# Designing a minibinder for tubulin-specific chaperone A

A helical surface crowded with charges poses a chemical problem: water already suits those charges well, and a partner must replace it without setting like against like. This site on tubulin-specific chaperone A, from Neoptera, mixes basic and acidic side chains with scattered nonpolar ones.

Target sequence: MSDPRLRQLTIKTGVVKRLSKEKVVYEKEVVTQQNRIDKLKASGSDDHVLRKQEEVLQESMMMIPDCQRRLAKAHEELSEMIKNEEELKETEQYQAAVAALEDAKVNLPQKITA

Starting minibinder, 69 residues: SRDEALEIVEEAAEEREELRDEVMNRLQELAEETKGTGLAEIVEELIIIARSIFREMGRIIDELIERLQ

All structures and outcomes here are computed predictions, and none comes from an assay. Each step makes several swaps in the running best, initially the starting design, and is judged against it. Swap positions always refer to the binder.

## The middle of the interface

Do A to W at position 13, R to Y at position 20 and R to K at position 51 leave binding intact? No, they impair predicted binding. Beforehand, binder A13 grazes target R18, binder R20 forms a salt bridge with target E22, and binder R51 hydrogen-bonds to target Q33. The variant cannot be placed reliably, so its contacts offer no explanation.

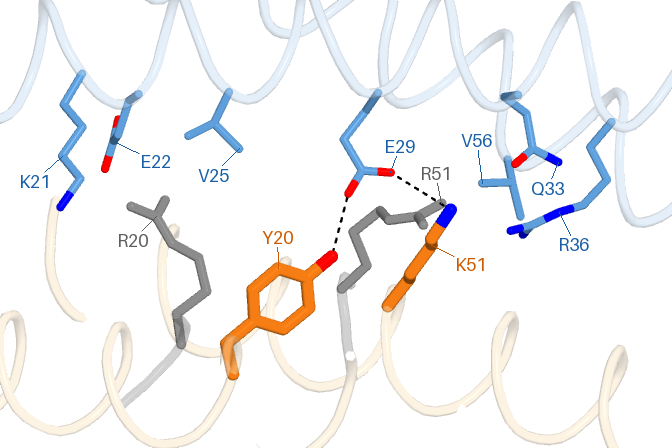
R to K at position 51 and R to Y at position 20 near target E22 and Q33, with old side chains gray, new ones orange and target residues blue. Dashes in these pictures mark polar contacts in a single prediction; a bond that most other predictions lack is treated as absent in the text.

With E to D at position 17 and D to Q at position 62, does the binder hold on any differently? Yes, it is predicted to hold on far better, and this becomes the running best. The shorter D17 keeps the salt bridge to target K21 and rests against that residue instead of target R18. Binder Q62 trades a salt bridge with target R18 for a hydrogen bond and also touches target L19. A closer fit may explain the gain, though neither swap is isolated.

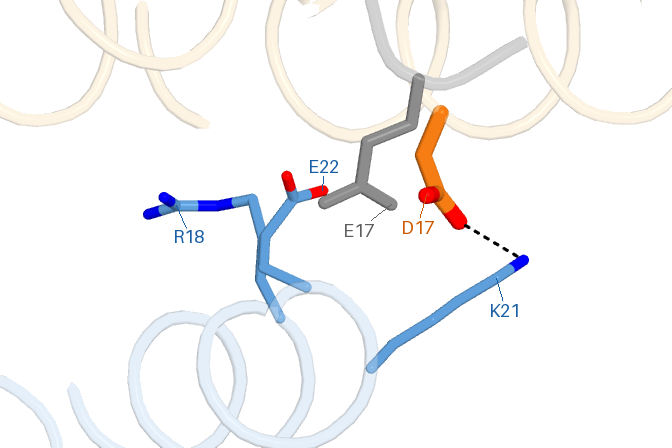
E to D at position 17, beside target R18, K21 and E22.

Is the variant with E to R at position 7 and R to Y at position 20 a weaker or stronger partner? Far weaker, the prediction suggests. The swaps remove salt bridge partners for target R7 and E22, and no dependable pose shows what replaces them.

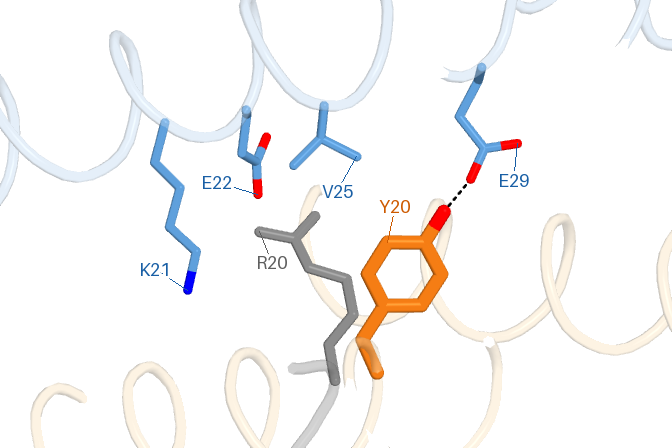
R to Y at position 20, with target K21, E22, V25 and E29.

Do R to L at position 20 and E to D at position 66 make a better or a worse binder? A much worse one, as modelled. Binder R20 and E66 pair with target E22 and R70. Leucine has no charge and aspartate has less reach, but these remain guesses because the variant's placement is uncertain.

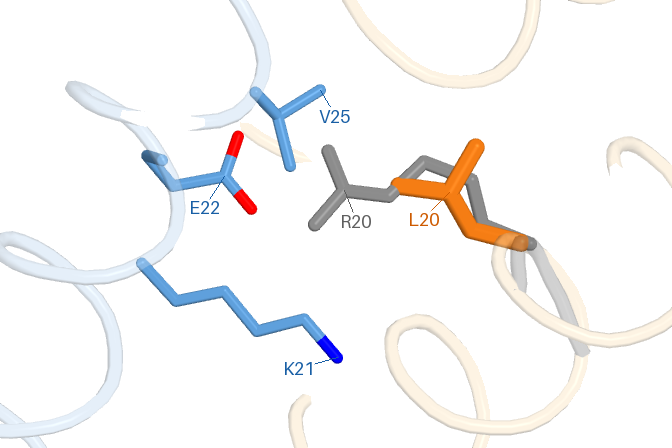
R to L at position 20, overlaid on the earlier pose near target K21, E22 and V25.

Do A to D at position 13, E to I at position 15 and G to F at position 58 cost any binding? No, predicted binding gains greatly, and all three enter the running best. Position 13 goes from touching target R18 to forming a salt bridge with it. Where glycine has no lasting contact, binder F58 lies against target L19, E22, M63 and C67, plausibly shielding a largely nonpolar patch from water. Position 15 makes no stable contact either way. The pose also shifts, and no single swap can take the credit.

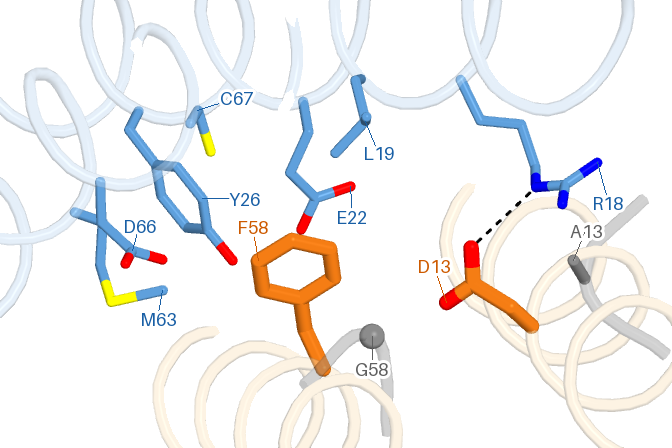
G to F at position 58 and A to D at position 13, with target R18, L19, E22, M63 and C67.

## The contact faces of both binder helices

Do D to Y at position 21, R to S at position 55 and Q to W at position 69 reduce affinity? Yes, computed affinity seems to fall sharply. Position 21 loses its salt bridge to target K21. Binder R55 spans target Y26, E59 and M63, pairs with target E29 and hydrogen-bonds to target S60, whereas serine only bonds to target Y26. In the shifted pose, binder W69 exchanges target K73 for K12, V15 and E77, apparently too little compensation.

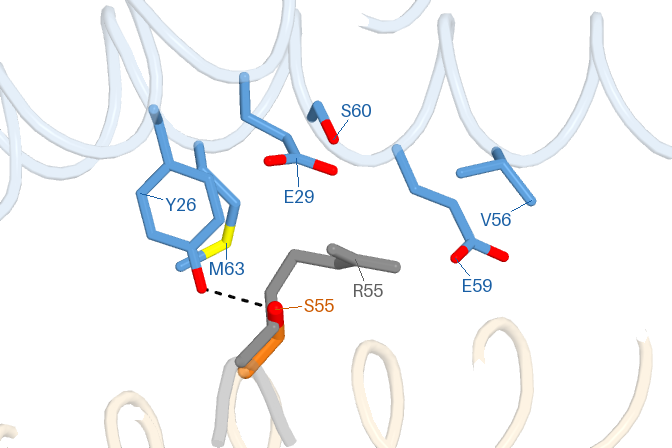
R to S at position 55, among target Y26, E29, E59, S60 and M63.

Is binding intact after E to Y at position 14 and D to W at position 17? No, it is predicted to suffer badly. Position 14 lets go of target R18, and binder W17 leans on target V25 instead of pairing with target K21. Binder D21 loses its bridge to that lysine too, suggesting that rings serve this basic patch poorly.

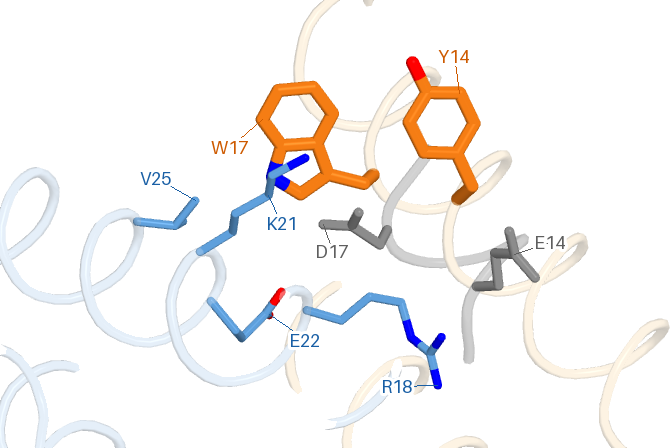
D to W at position 17 and E to Y at position 14, near target R18, K21 and V25.

If we swap R to Y at position 16, E to W at position 44 and R to K at position 59, does the hold change? Yes, the modelled binder loses some hold. Binder W44 makes broad contact, including target Q33, R36 and V56, where glutamate only brushes target R36. However, the pose is different, binder Y16 gives up the salt bridge to target E22, and binder K59 leaves target M63. More contact at one spot need not improve the whole.

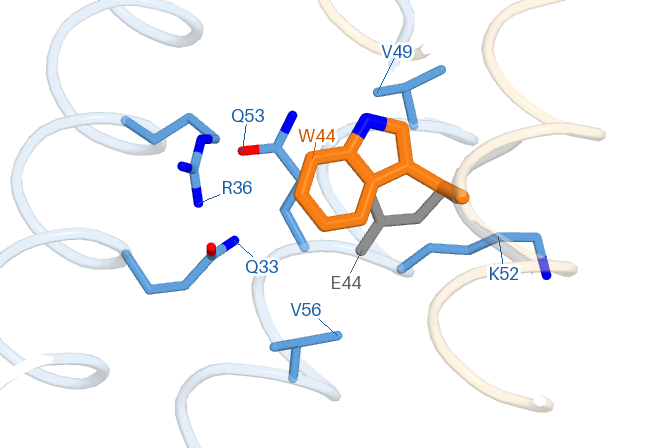
E to W at position 44 near target Q33, R36 and V56, with the old binder overlaid on the new pose.

Do E to W at position 10, D to Y at position 17 and F to N at position 58 give a weaker or stronger partner? Much weaker, it appears from the prediction. The new rings touch the target but forfeit salt bridges to its R18 and K21. Binder N58 hydrogen-bonds to target R18 while giving up target L19, M63 and C67, so both charge pairing and nonpolar burial probably suffer.

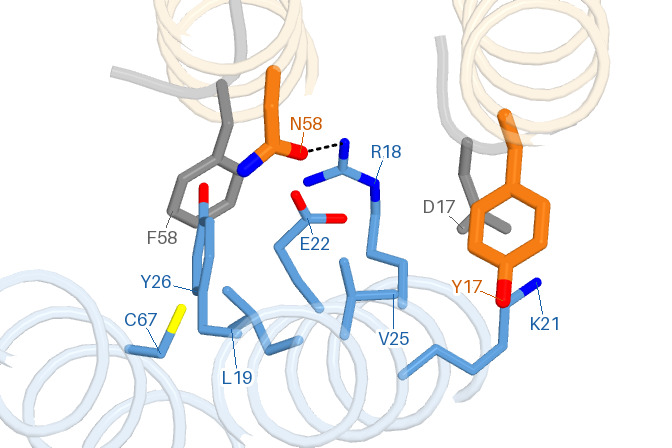
F to N at position 58 and D to Y at position 17, with target R18, L19, K21 and C67.

Is the binder better or worse with E to A at position 14 and R to Y at position 20? It is computed to be far worse. Alanine scarcely reaches target R18, on which the glutamate rests. Tyrosine preserves contact with target V25 but not the bridge to target E22, hinting that position 20 needs charge as well as bulk.

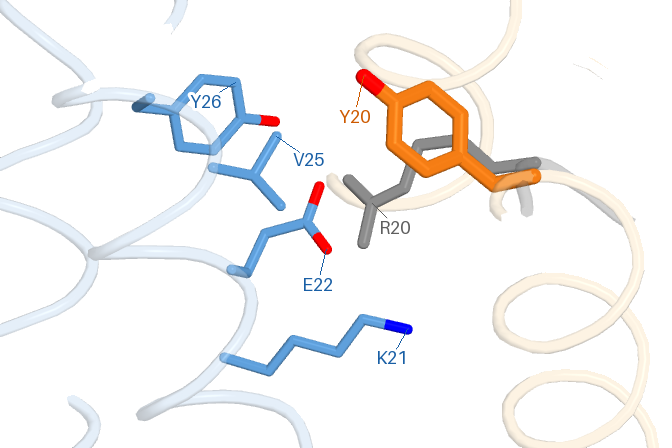
R to Y at position 20, beside target K21, E22, V25 and Y26.

Is there a cost to E to P at position 14 and E to F at position 41? Yes, much predicted binding is lost. Proline still touches target R18, and position 41 stays unengaged, but binder E10 loses its contact with target V15 and its bridge to target R18. Proline lacks the backbone hydrogen that a helix uses for bonding, so it may distort this stretch.

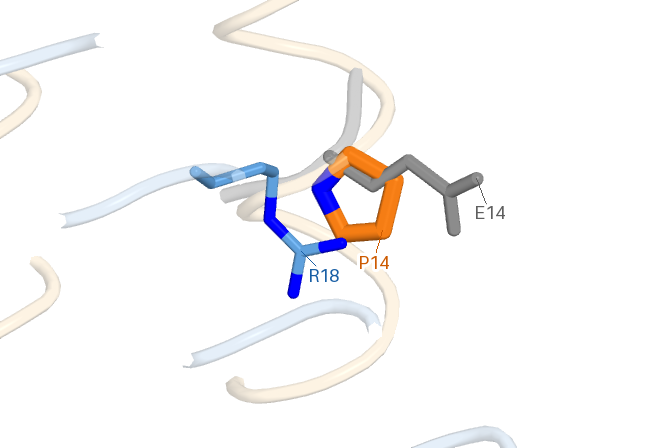
E to P at position 14, next to target R18.

## The outer charges and the central contacts

Do E to R at position 7, R to Y at position 20 and Q to R at position 62 lower affinity? Yes, expected affinity seems to drop steeply. The original residues meet target R7, E22 and R70, respectively. No trustworthy pose emerges, although replacing binder R20 is a feature shared with earlier setbacks.

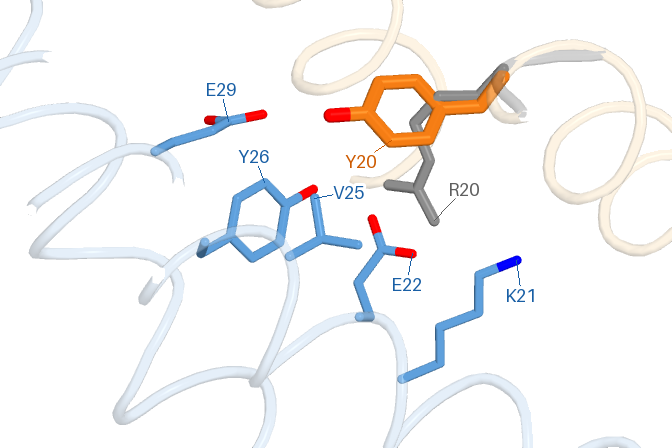
R to Y at position 20, superimposed on the earlier pose near target K21, E22 and V25.

Do E to D at position 44, S to H at position 52 and E to Y at position 66 preserve binding? No, they severely impair modelled binding. Binder D44 gains a salt bridge to target R36, position 52 remains without a steady partner, and binder Y66 loses the bridge to target R70. The pose shifts and the first helix sheds contacts with target I11, V15 and R18, which may add to the cost.

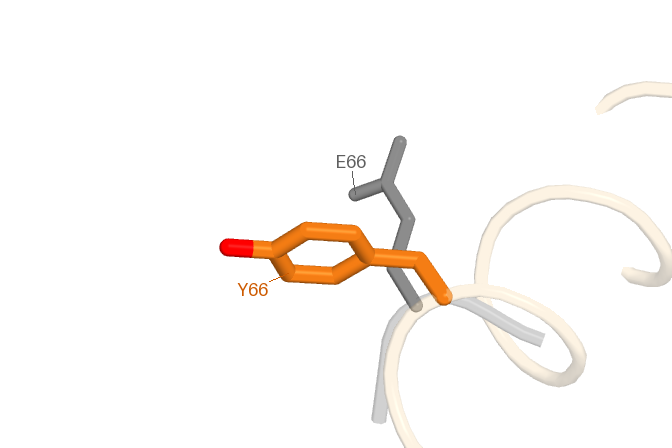
E to Y at position 66, with the old binder overlaid on the new pose and no target residue near enough to draw.

With E to R at position 7, Q to R at position 62 and I to S at position 65, is the hold any different? Not really; it is predicted to be about the same, and the running best stays. Position 7 loses its bonds to target R7 and Q8 but still touches target I11. Binder R62 stays against target R70 despite nearby positive charge from target R18, and position 65 has no regular contact either way. This tolerance points to position 20 as the likelier problem when the same two arginines accompany binder Y20.

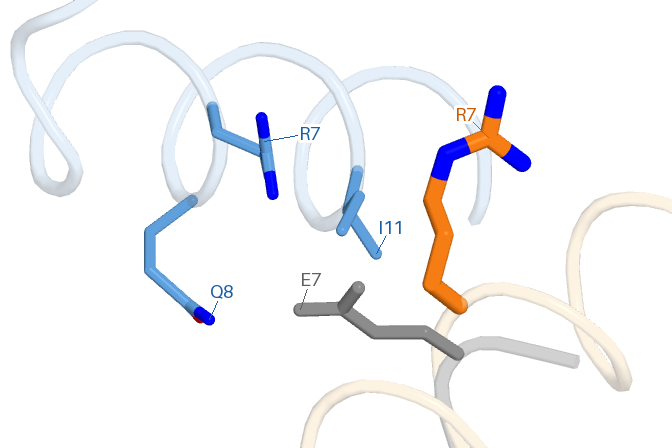
E to R at position 7, with target R7, Q8 and I11.

Is a variant with D to Y at position 17, E to W at position 41 and R to T at position 59 weaker or stronger? Far weaker, the calculation suggests. Binder Y17 touches target K21 and V25 without a salt bridge, position 41 still finds no partner, and binder T59 only skims target M63. The shifted pose also breaks the bridge from binder R20 to target E22, possibly compounding the loss.

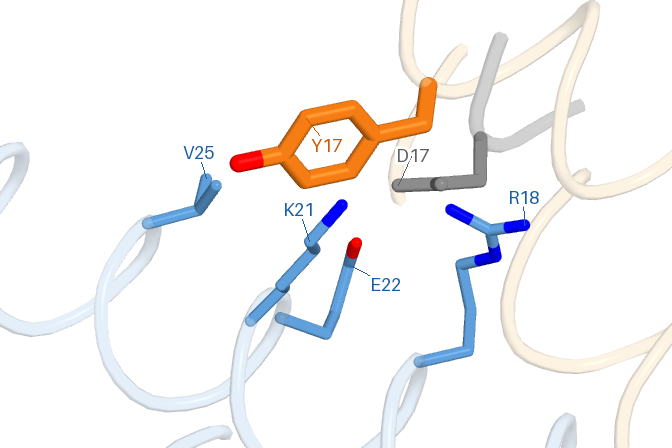
D to Y at position 17, near target R18, K21, E22 and V25.

Would E to R at position 7 and E to D at position 41 make the binder better or worse? Worse, by prediction. The new arginine sits against target R7, replacing attraction with like charge, while position 41 remains out of steady contact. Repulsion may contribute, but that arginine is tolerated in another combination, so the contacts do not fully explain this result.

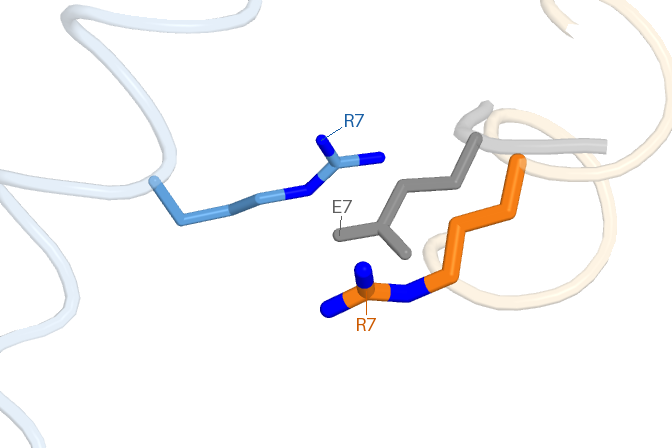
E to R at position 7 beside target R7, with the old binder overlaid on the new pose.

Do R to N at position 55 and E to Q at position 66 reduce affinity? Yes, predicted affinity seems to decrease greatly. Binder N55 hydrogen-bonds to target Y26, E59 and S60, and binder Q66 to target R70. Gone are these positions' salt bridges to target E29 and R70 and the contact with target M63. Neutral amides apparently cannot replace both charged side chains.

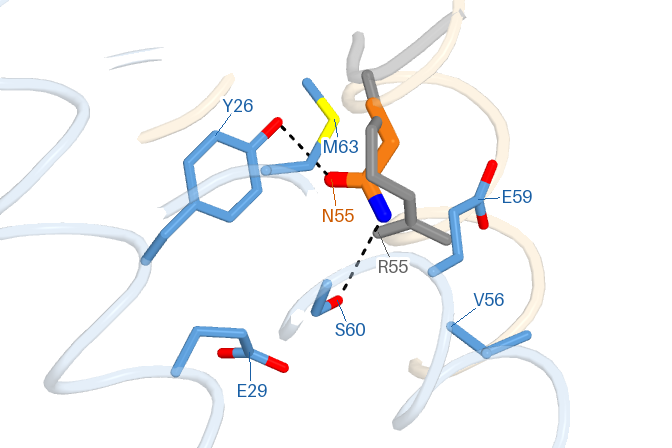
R to N at position 55, among target Y26, E29, E59, S60 and M63.

## The whole interface

The overall best design carries A to D at position 13, E to I at position 15, E to D at position 17, G to F at position 58 and D to Q at position 62. Its predicted binding is far better than the start's, and its interface is modelled with confidence.

Final sequence: SRDEALEIVEEADEIRDELRDEVMNRLQELAEETKGTGLAEIVEELIIIARSIFREMFRIIQELIERLQ

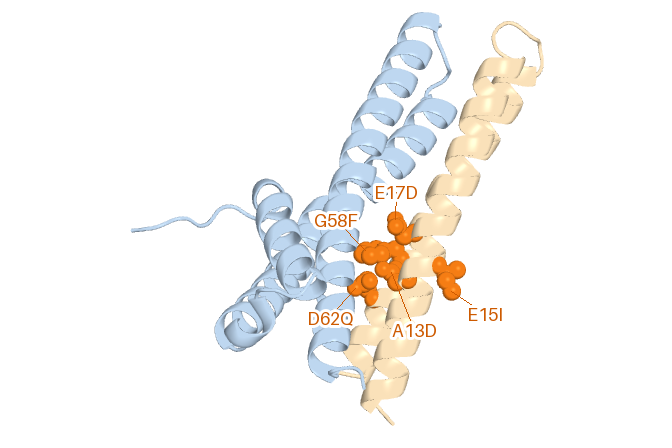
The final complex, with the target pale blue, the binder pale orange and side chains that differ from the start as orange spheres.

Because the swaps come in groups, preferences at single positions are inferences. On the first helix, the predictions favor acids at binder positions 10, 13, 14, 17 and 21, facing target R18 and K21, and arginines at 16 and 20, facing target E22. On the second, they favor arginine at 55 reaching target E29, phenylalanine at 58 covering target L19, M63 and C67, and glutamate at 66 pairing with target R70. Binder positions 7 and 62 seem more flexible. The predictions disfavor proline within the first helix, shorter side chains at 55 and, most consistently, trading the central salt bridges for aromatic bulk.